User: How can a nanobody grip a site where exposed strand edges and greasy side chains lie among charged groups? The target is 50S ribosomal protein L24 from a Candidatus Bathyarchaeota archaeon.

Target sequence: MVNERHLAYKSSSVHLSRELRAKYGFRSLPVRTGDRVLIIRGDYKGVEGDVSRVDRNRGRIYVSGVYRENARGEQRLVPIPLNSVILVKIDEKDKWRQRIIERKRKAVKEASESGA

Starting nanobody: QVQLQESGGGLVQAGGSLRLSCAASGSISSSLAMGWYRQAPGKEREFVAGISKRGLLIYADSVKGRFTISRDNAKNTVYLQMNSLKPEDTAVYYCAVGLNFELLFSPGQDEYGKYWGQGTQVTVSS

Co-folded model of the target and the binder:
Amino acid sequence: MVNERHLAYKSSSVHLSRELRAKYGFRSLPVRTGDRVLIIRGDYKGVEGDVSRVDRNRGRIYVSGVYRENARGEQRLVPIPLNSVILVKIDEKDKWRQRIIERKRKAVKEASESGA
Amino acid sequence: QVQLQESGGGLVQAGGSLRLSCAASGSISSSLAMGWYRQAPGKEREFVAGISKRGLLIYADSVKGRFTISRDNAKNTVYLQMNSLKPEDTAVYYCAVGLNFELLFSPGQDEYGKYWGQGTQVTVSS
């Protein structure tokens, strides 16, 4: 049975760049700290940076080096919507992450073979 | 046309600080974004930091935590406070202005709506 934390994790999926889709064969992956993203819409469009924090409940990520000044002149990391970024580099150091990636590749391969 | 006047470069020992400033004048839009690039010998010009009129900020990974960008909107002036300087920070620093934030950050150097200063040398000795 999938708990609410697991469902929130799945809902934190971000689309892969064209280059990554060609390499891995699937289109999206839950984003995590350590991944690198390109911002594709909004005020920061065109900025590439490392993911420093993920707010899965609100569907927001924070990108290293991307800030906004508040009314007091303090610089704060900007929450970026998940649909405003794409993955350009995937952190694969974690065994759990590696297993997820392999499972998704296998599922895509099996669907392709059965549909042909 | 936008004219840029840079100041504050120089020679400093590692661990030291410098403050760069750049004033923009001429045909200035309400969306004006300002920032800094740098170019070390034999390397491509790279983005350092940018700030929009509305306080949107971007720092390159190599300088965050050490450099602070700020602006005075009334004077159309951008500042770069550079602390904890390293020899790797040695470069010509160029003030850049874009008609909007996206143009400031874009990779092109000769794009319409993006303007450059003449550069100021920063040298960090070990």

Advisor: It has to satisfy polar groups while covering nonpolar ones. All structures and binding effects here are a model's predictions, not measurements. Numbering is sequential along each chain, with no antibody scheme.

The nanobody's CDR2 pairs with a target strand, its G55, L57 and Y59 making backbone hydrogen bonds to target E69, Y67 and G65. From CDR3, F101 rests on target Y44 and F105 on target G46 and V47. Each candidate is compared with the template, the best design so far.

User: What does L57F do to the nanobody?

Advisor: The candidate is far inferior by the score. L57 lies against target Y67, R68, E69 and Q75, and with phenylalanine the model finds no reliable binding pose. A rigid ring may be too bulky beside the paired backbones.

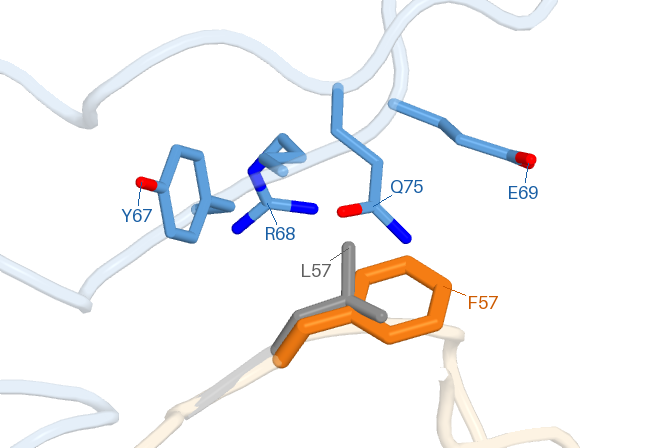
L57F beside target Y67, R68, E69 and Q75, with the old side chain gray, the new one orange and target residues blue. The close-ups each come from a single predicted structure, whose polar contacts are dashed; the text counts only contacts that most of the models share.

User: And G55T with Y59E?

Advisor: The score puts this far below the template, and the pose becomes uncertain. Threonine restricts the flexible backbone that bonds to target E69. Glutamate removes a ring that covers target Y67 and hydrogen-bonds to Q75. Either change could be responsible.

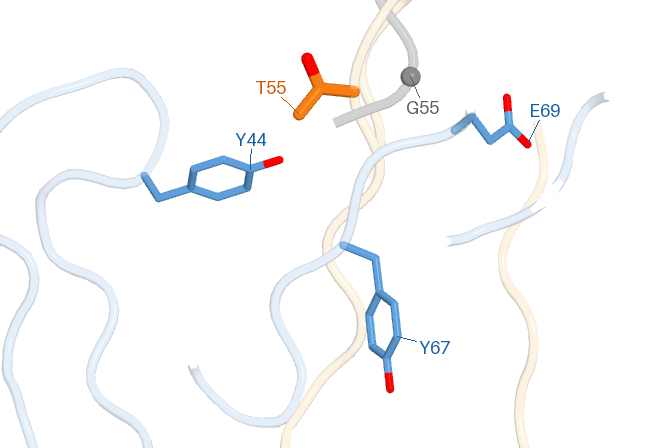
G55T near target Y44, Y67 and E69, with the variant laid onto the earlier design's pose.

User: What about S106N in CDR3?

Advisor: It is about level by the score, so the template stays. Neither small polar side chain keeps steady contact with the target, which probably explains the indifference.

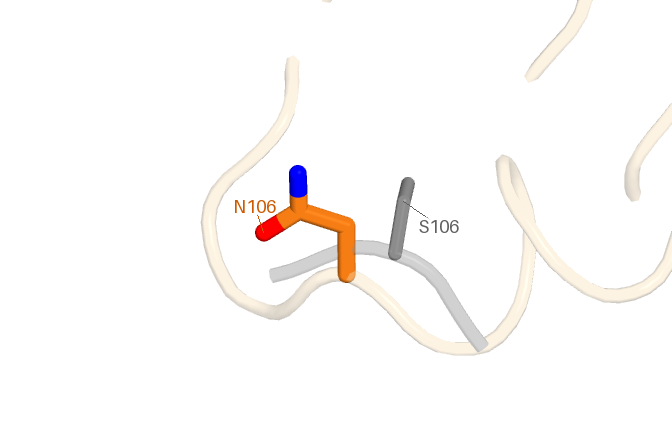
S106N, with no target residue close enough to draw.

User: Suppose I58A and Y59G come together.

Advisor: That candidate is greatly inferior by the score. I58 sits on target Y44 and V47, and Y59 on target Y67 and Q75. Trimming both leaves no convincing pose, plausibly because so much nonpolar surface disappears, though their shares cannot be separated.

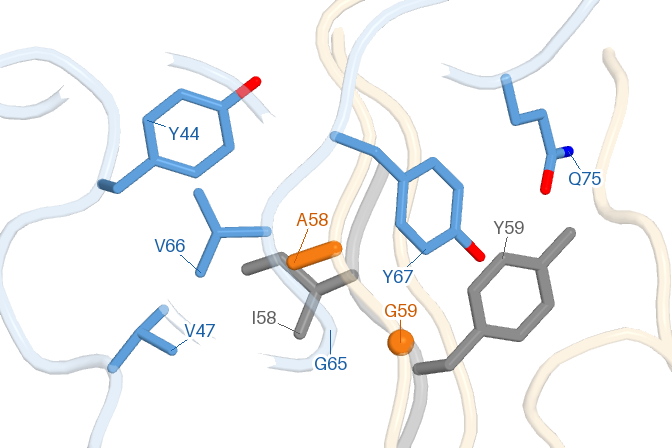
Y59G and I58A with target Y44, V47, G65, V66, Y67 and Q75.

User: How does I58T fare alone?

Advisor: By the score it is far inferior, and the model cannot place it reliably. Threonine keeps isoleucine's branching but is smaller and carries a hydroxyl. The patch formed by target Y44 and V47 appears to need a fuller hydrocarbon partner.

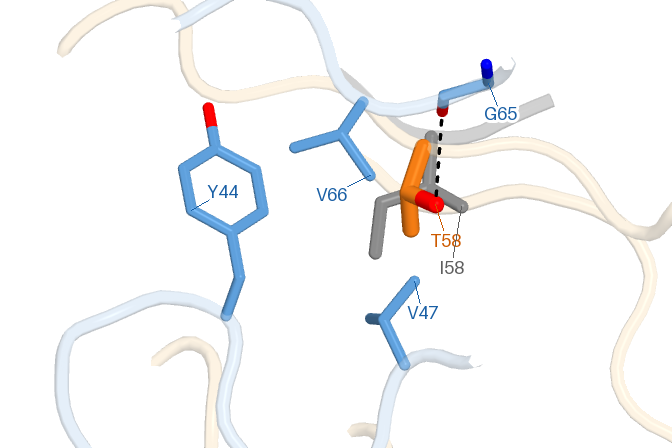
I58T among target Y44, V47, G65 and V66.

User: What happens with L57F plus Y59S?

Advisor: The pair ranks far beneath the template, with no dependable pose. Serine cannot cover target Y67 as tyrosine does, but L57F has this effect alone, so we learn little about position 59.

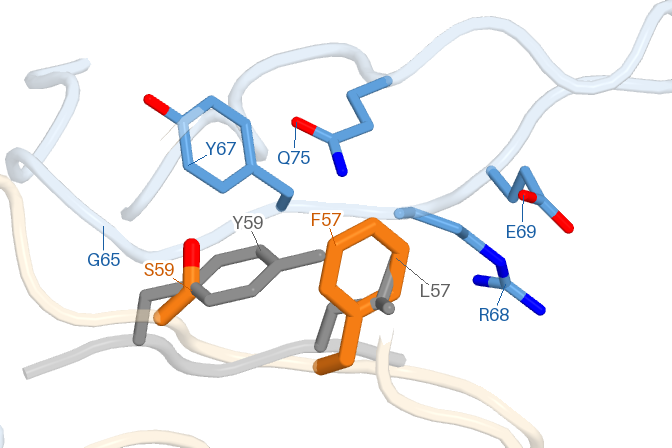
L57F and Y59S beside target G65, Y67, R68, E69 and Q75.

User: And L56F, I58T and F101W?

Advisor: Together they are much inferior by the score, and no pose is trustworthy. All three original side chains touch target Y44, with L56 also reaching target D43 and R68. I58T could explain the result by itself, leaving the larger rings unjudged.

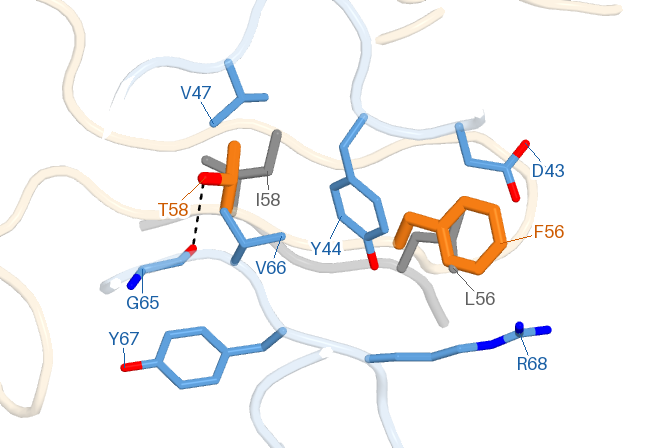
L56F and I58T with target D43, Y44, V47, G65, V66, Y67 and R68.

User: What of L57I with S106N?

Advisor: This candidate is superior by the score and becomes the template. I57 keeps the backbone bond to target Y67 and the packing on Y67 and Q75, but gives up target R68 and E69. N106 still has no steady contact and was neutral alone, so isoleucine is the likely cause. Its branching near the backbone favors strands, which may help the pairing.

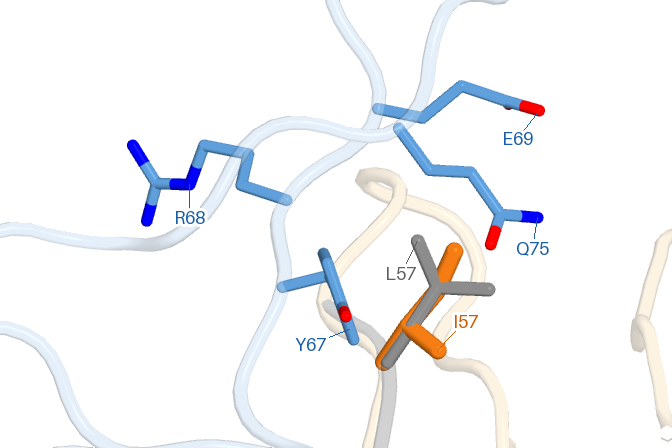
L57I beside target Y67, R68, E69 and Q75.

User: What does L56A do in CDR2?

Advisor: It is inferior by the score. Leucine spans target D43, Y44 and R68, whereas alanine reaches only Y44. That lost coverage probably costs something here.

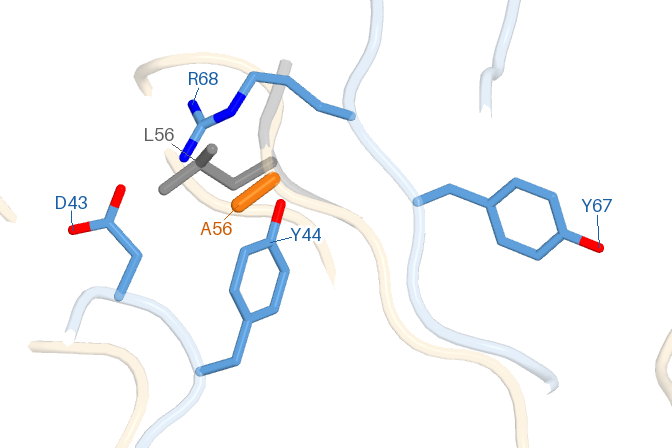
L56A near target D43, Y44, Y67 and R68.

User: How about L56P, I57V and Y59S?

Advisor: The score is far inferior, and the predicted pose is unreliable. Proline constrains the backbone beside the strand pairing, valine offers less surface to target Y67 and Q75, and serine removes the ring resting on Y67. No single change can be blamed.

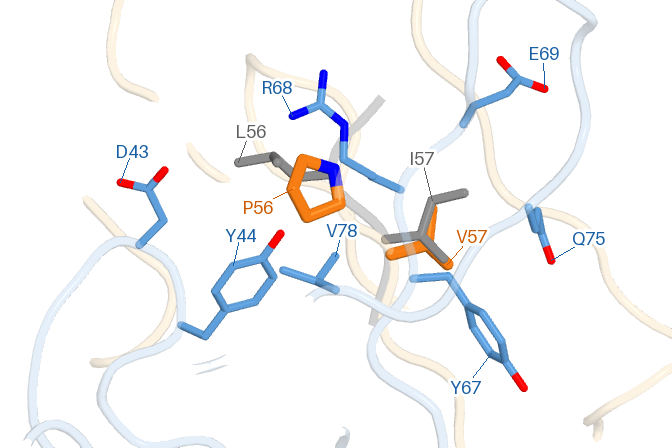
I57V and L56P with target D43, Y44, Y67, R68, E69, Q75 and V78.

User: And L56G with F105I?

Advisor: The score is essentially unchanged, and the template stays. G56 only grazes target Y44, Y67 and R68, while I105 keeps phenylalanine's contacts with target G46 and V47. The nanobody's E102 gains packing and a salt bridge with target K45. That may offset the missing leucine, which is therefore not indispensable.

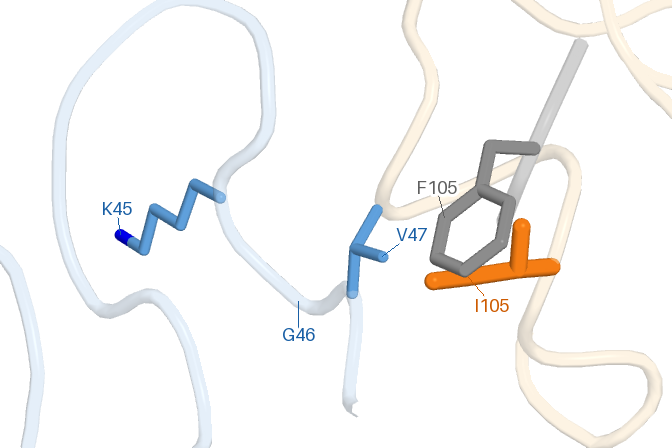
F105I beside target K45, G46 and V47.

User: What follows from R54S, Y59W and F105L?

Advisor: A far inferior candidate by the score, with no settled pose. Serine cannot make R54's salt bridge to target D43, tryptophan lacks Y59's hydroxyl and needs more room near target Y67 and Q75, and leucine replaces the ring on target G46 and V47. Any of these could matter.

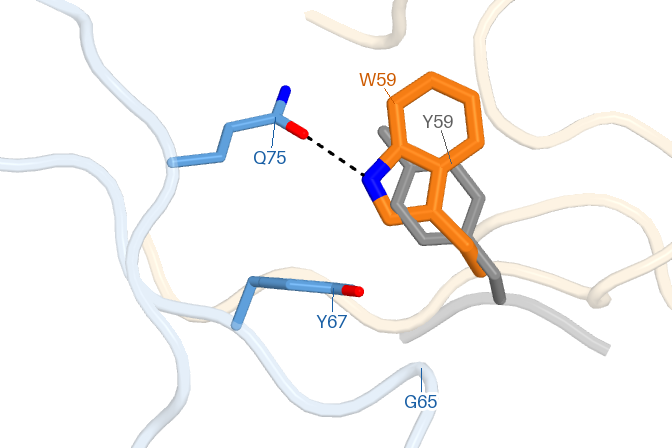
Y59W near target G65, Y67 and Q75.

User: What about I58L?

Advisor: Leucine is superior by the score, and this becomes the template. Packing shifts from target Y44 and V47 to V47 and V66, and the nanobody's I57 gains a hydrogen bond from its backbone to target Y44. Size and greasiness are unchanged, so leucine's shape presumably fits the two valines better.

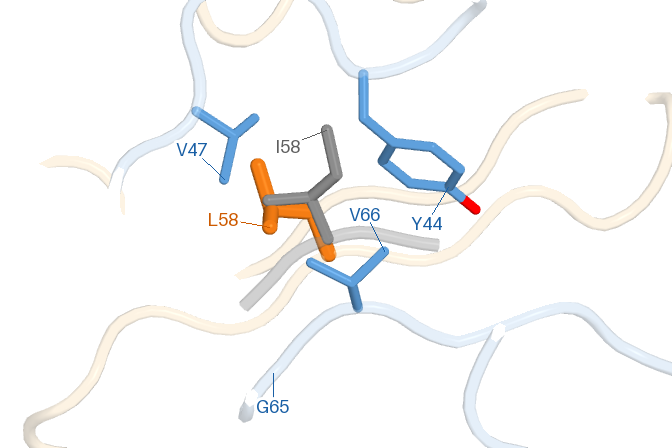
I58L among target Y44, V47, G65 and V66.

User: How do L32D, R54K and F105Y fare?

Advisor: The score rates them superior, and all three enter the template. Y105 stays on target V47, loses its packing on Y44 and adds a hydrogen bond to the backbone of target K45. R54 had a salt bridge to target D43 but sat near the like charge of target R68, while K54 hardly meets either. Position 32, in CDR1, has no steady contact before or after. The new bond or reduced repulsion might help, but neither is isolated.

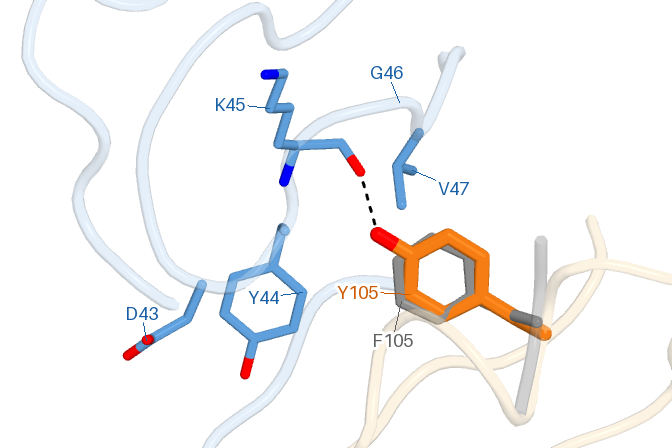
F105Y beside target D43, Y44, K45, G46 and V47.

User: And L56S?

Advisor: Serine proves inferior by the score. It still touches target Y44 and replaces leucine's packing on target D43 and R68 with hydrogen bonds. Y105 also gains contacts with target Y44 and the D43 backbone. Exposed hydrogen bonds compete with water, so these may not repay the lost nonpolar cover.

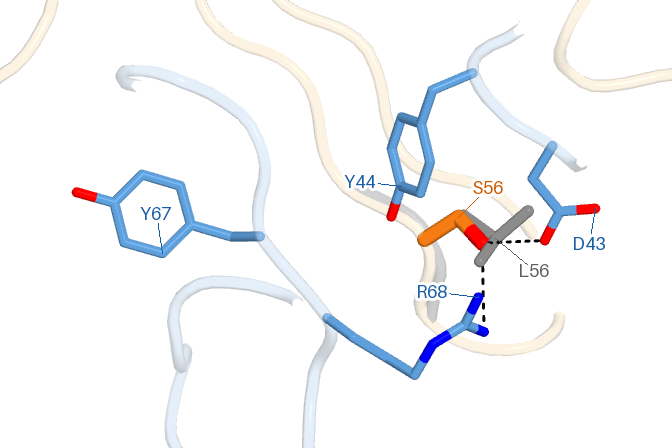
L56S near target D43, Y44, Y67 and R68.

User: What about L56A with L103I and P107A?

Advisor: That combination is inferior to the template by the score. A56 again reaches only target Y44, and the two CDR3 positions have no steady contact either way. The nanobody's K54 and D61 gain hydrogen bonds to target R68 and S64, respectively, but D61 loses its salt bridge to target R36 and Y105 its bond to target K45. The result resembles L56A alone, though the other changes may contribute.

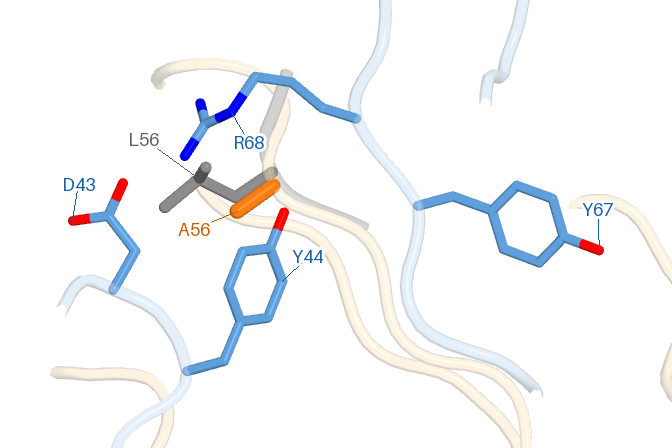
L56A with target D43, Y44, Y67 and R68.

User: And I28L, S30D and L58A?

Advisor: By the score, this candidate is far inferior. A58 keeps target V47 but loses V66, and neither CDR1 position has steady contact before or after. L56 slips off target R68 and Y105 loses its bond to target K45, although E102 gains packing on K45 and Y105 on target G46. Shrinking position 58 is the likeliest cause, but is not isolated.

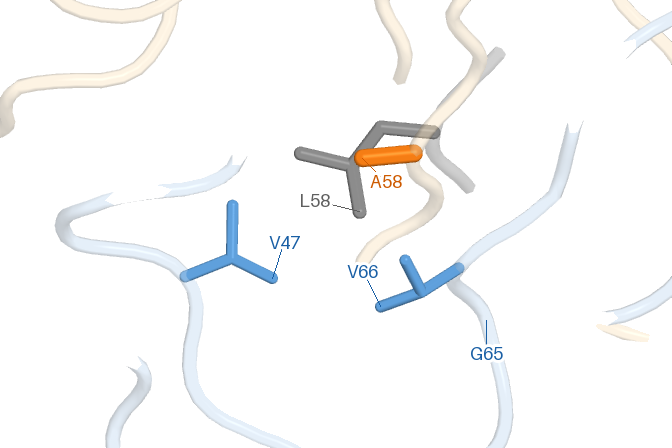
L58A beside target V47, G65 and V66.

User: Which design is best overall?

Advisor: The template carrying L32D, R54K, L57I, I58L, F105Y and S106N. It is far superior to the start by the score, and its interface is predicted with confidence.

Final nanobody: QVQLQESGGGLVQAGGSLRLSCAASGSISSSDAMGWYRQAPGKEREFVAGISKKGLILYADSVKGRFTISRDNAKNTVYLQMNSLKPEDTAVYYCAVGLNFELLYNPGQDEYGKYWGQGTQVTVSS

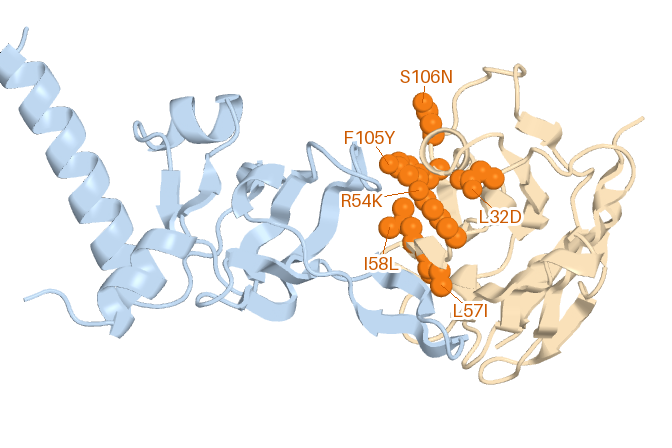
The final complex, with the target pale blue, the nanobody pale orange and side chains differing from the start as orange spheres.

User: What does this target want from a binder?

Advisor: The predictions favor a CDR2 whose positions 55, 57 and 59 pair with the target's backbone, carrying closely fitted nonpolar side chains. They prefer isoleucine at 57 against target Y67 and Q75, and leucine at 58 against target V47 and V66. At 56, leucine beats alanine or serine, although glycine is tolerated alongside F105I. G55 and Y59 seem worth keeping: every candidate replacing either is far inferior, though neither is changed alone.

Around this core, the favored design has F101 on target Y44 and Y105 on target V47 and the K45 backbone. Framework residues D61, K64 and I69 add polar links to target R36, S64 and Q75, but their importance is untested. The predictions argue against phenylalanine at 57, a small or polar side chain at 58, and trading the packing at 56 for exposed hydrogen bonds.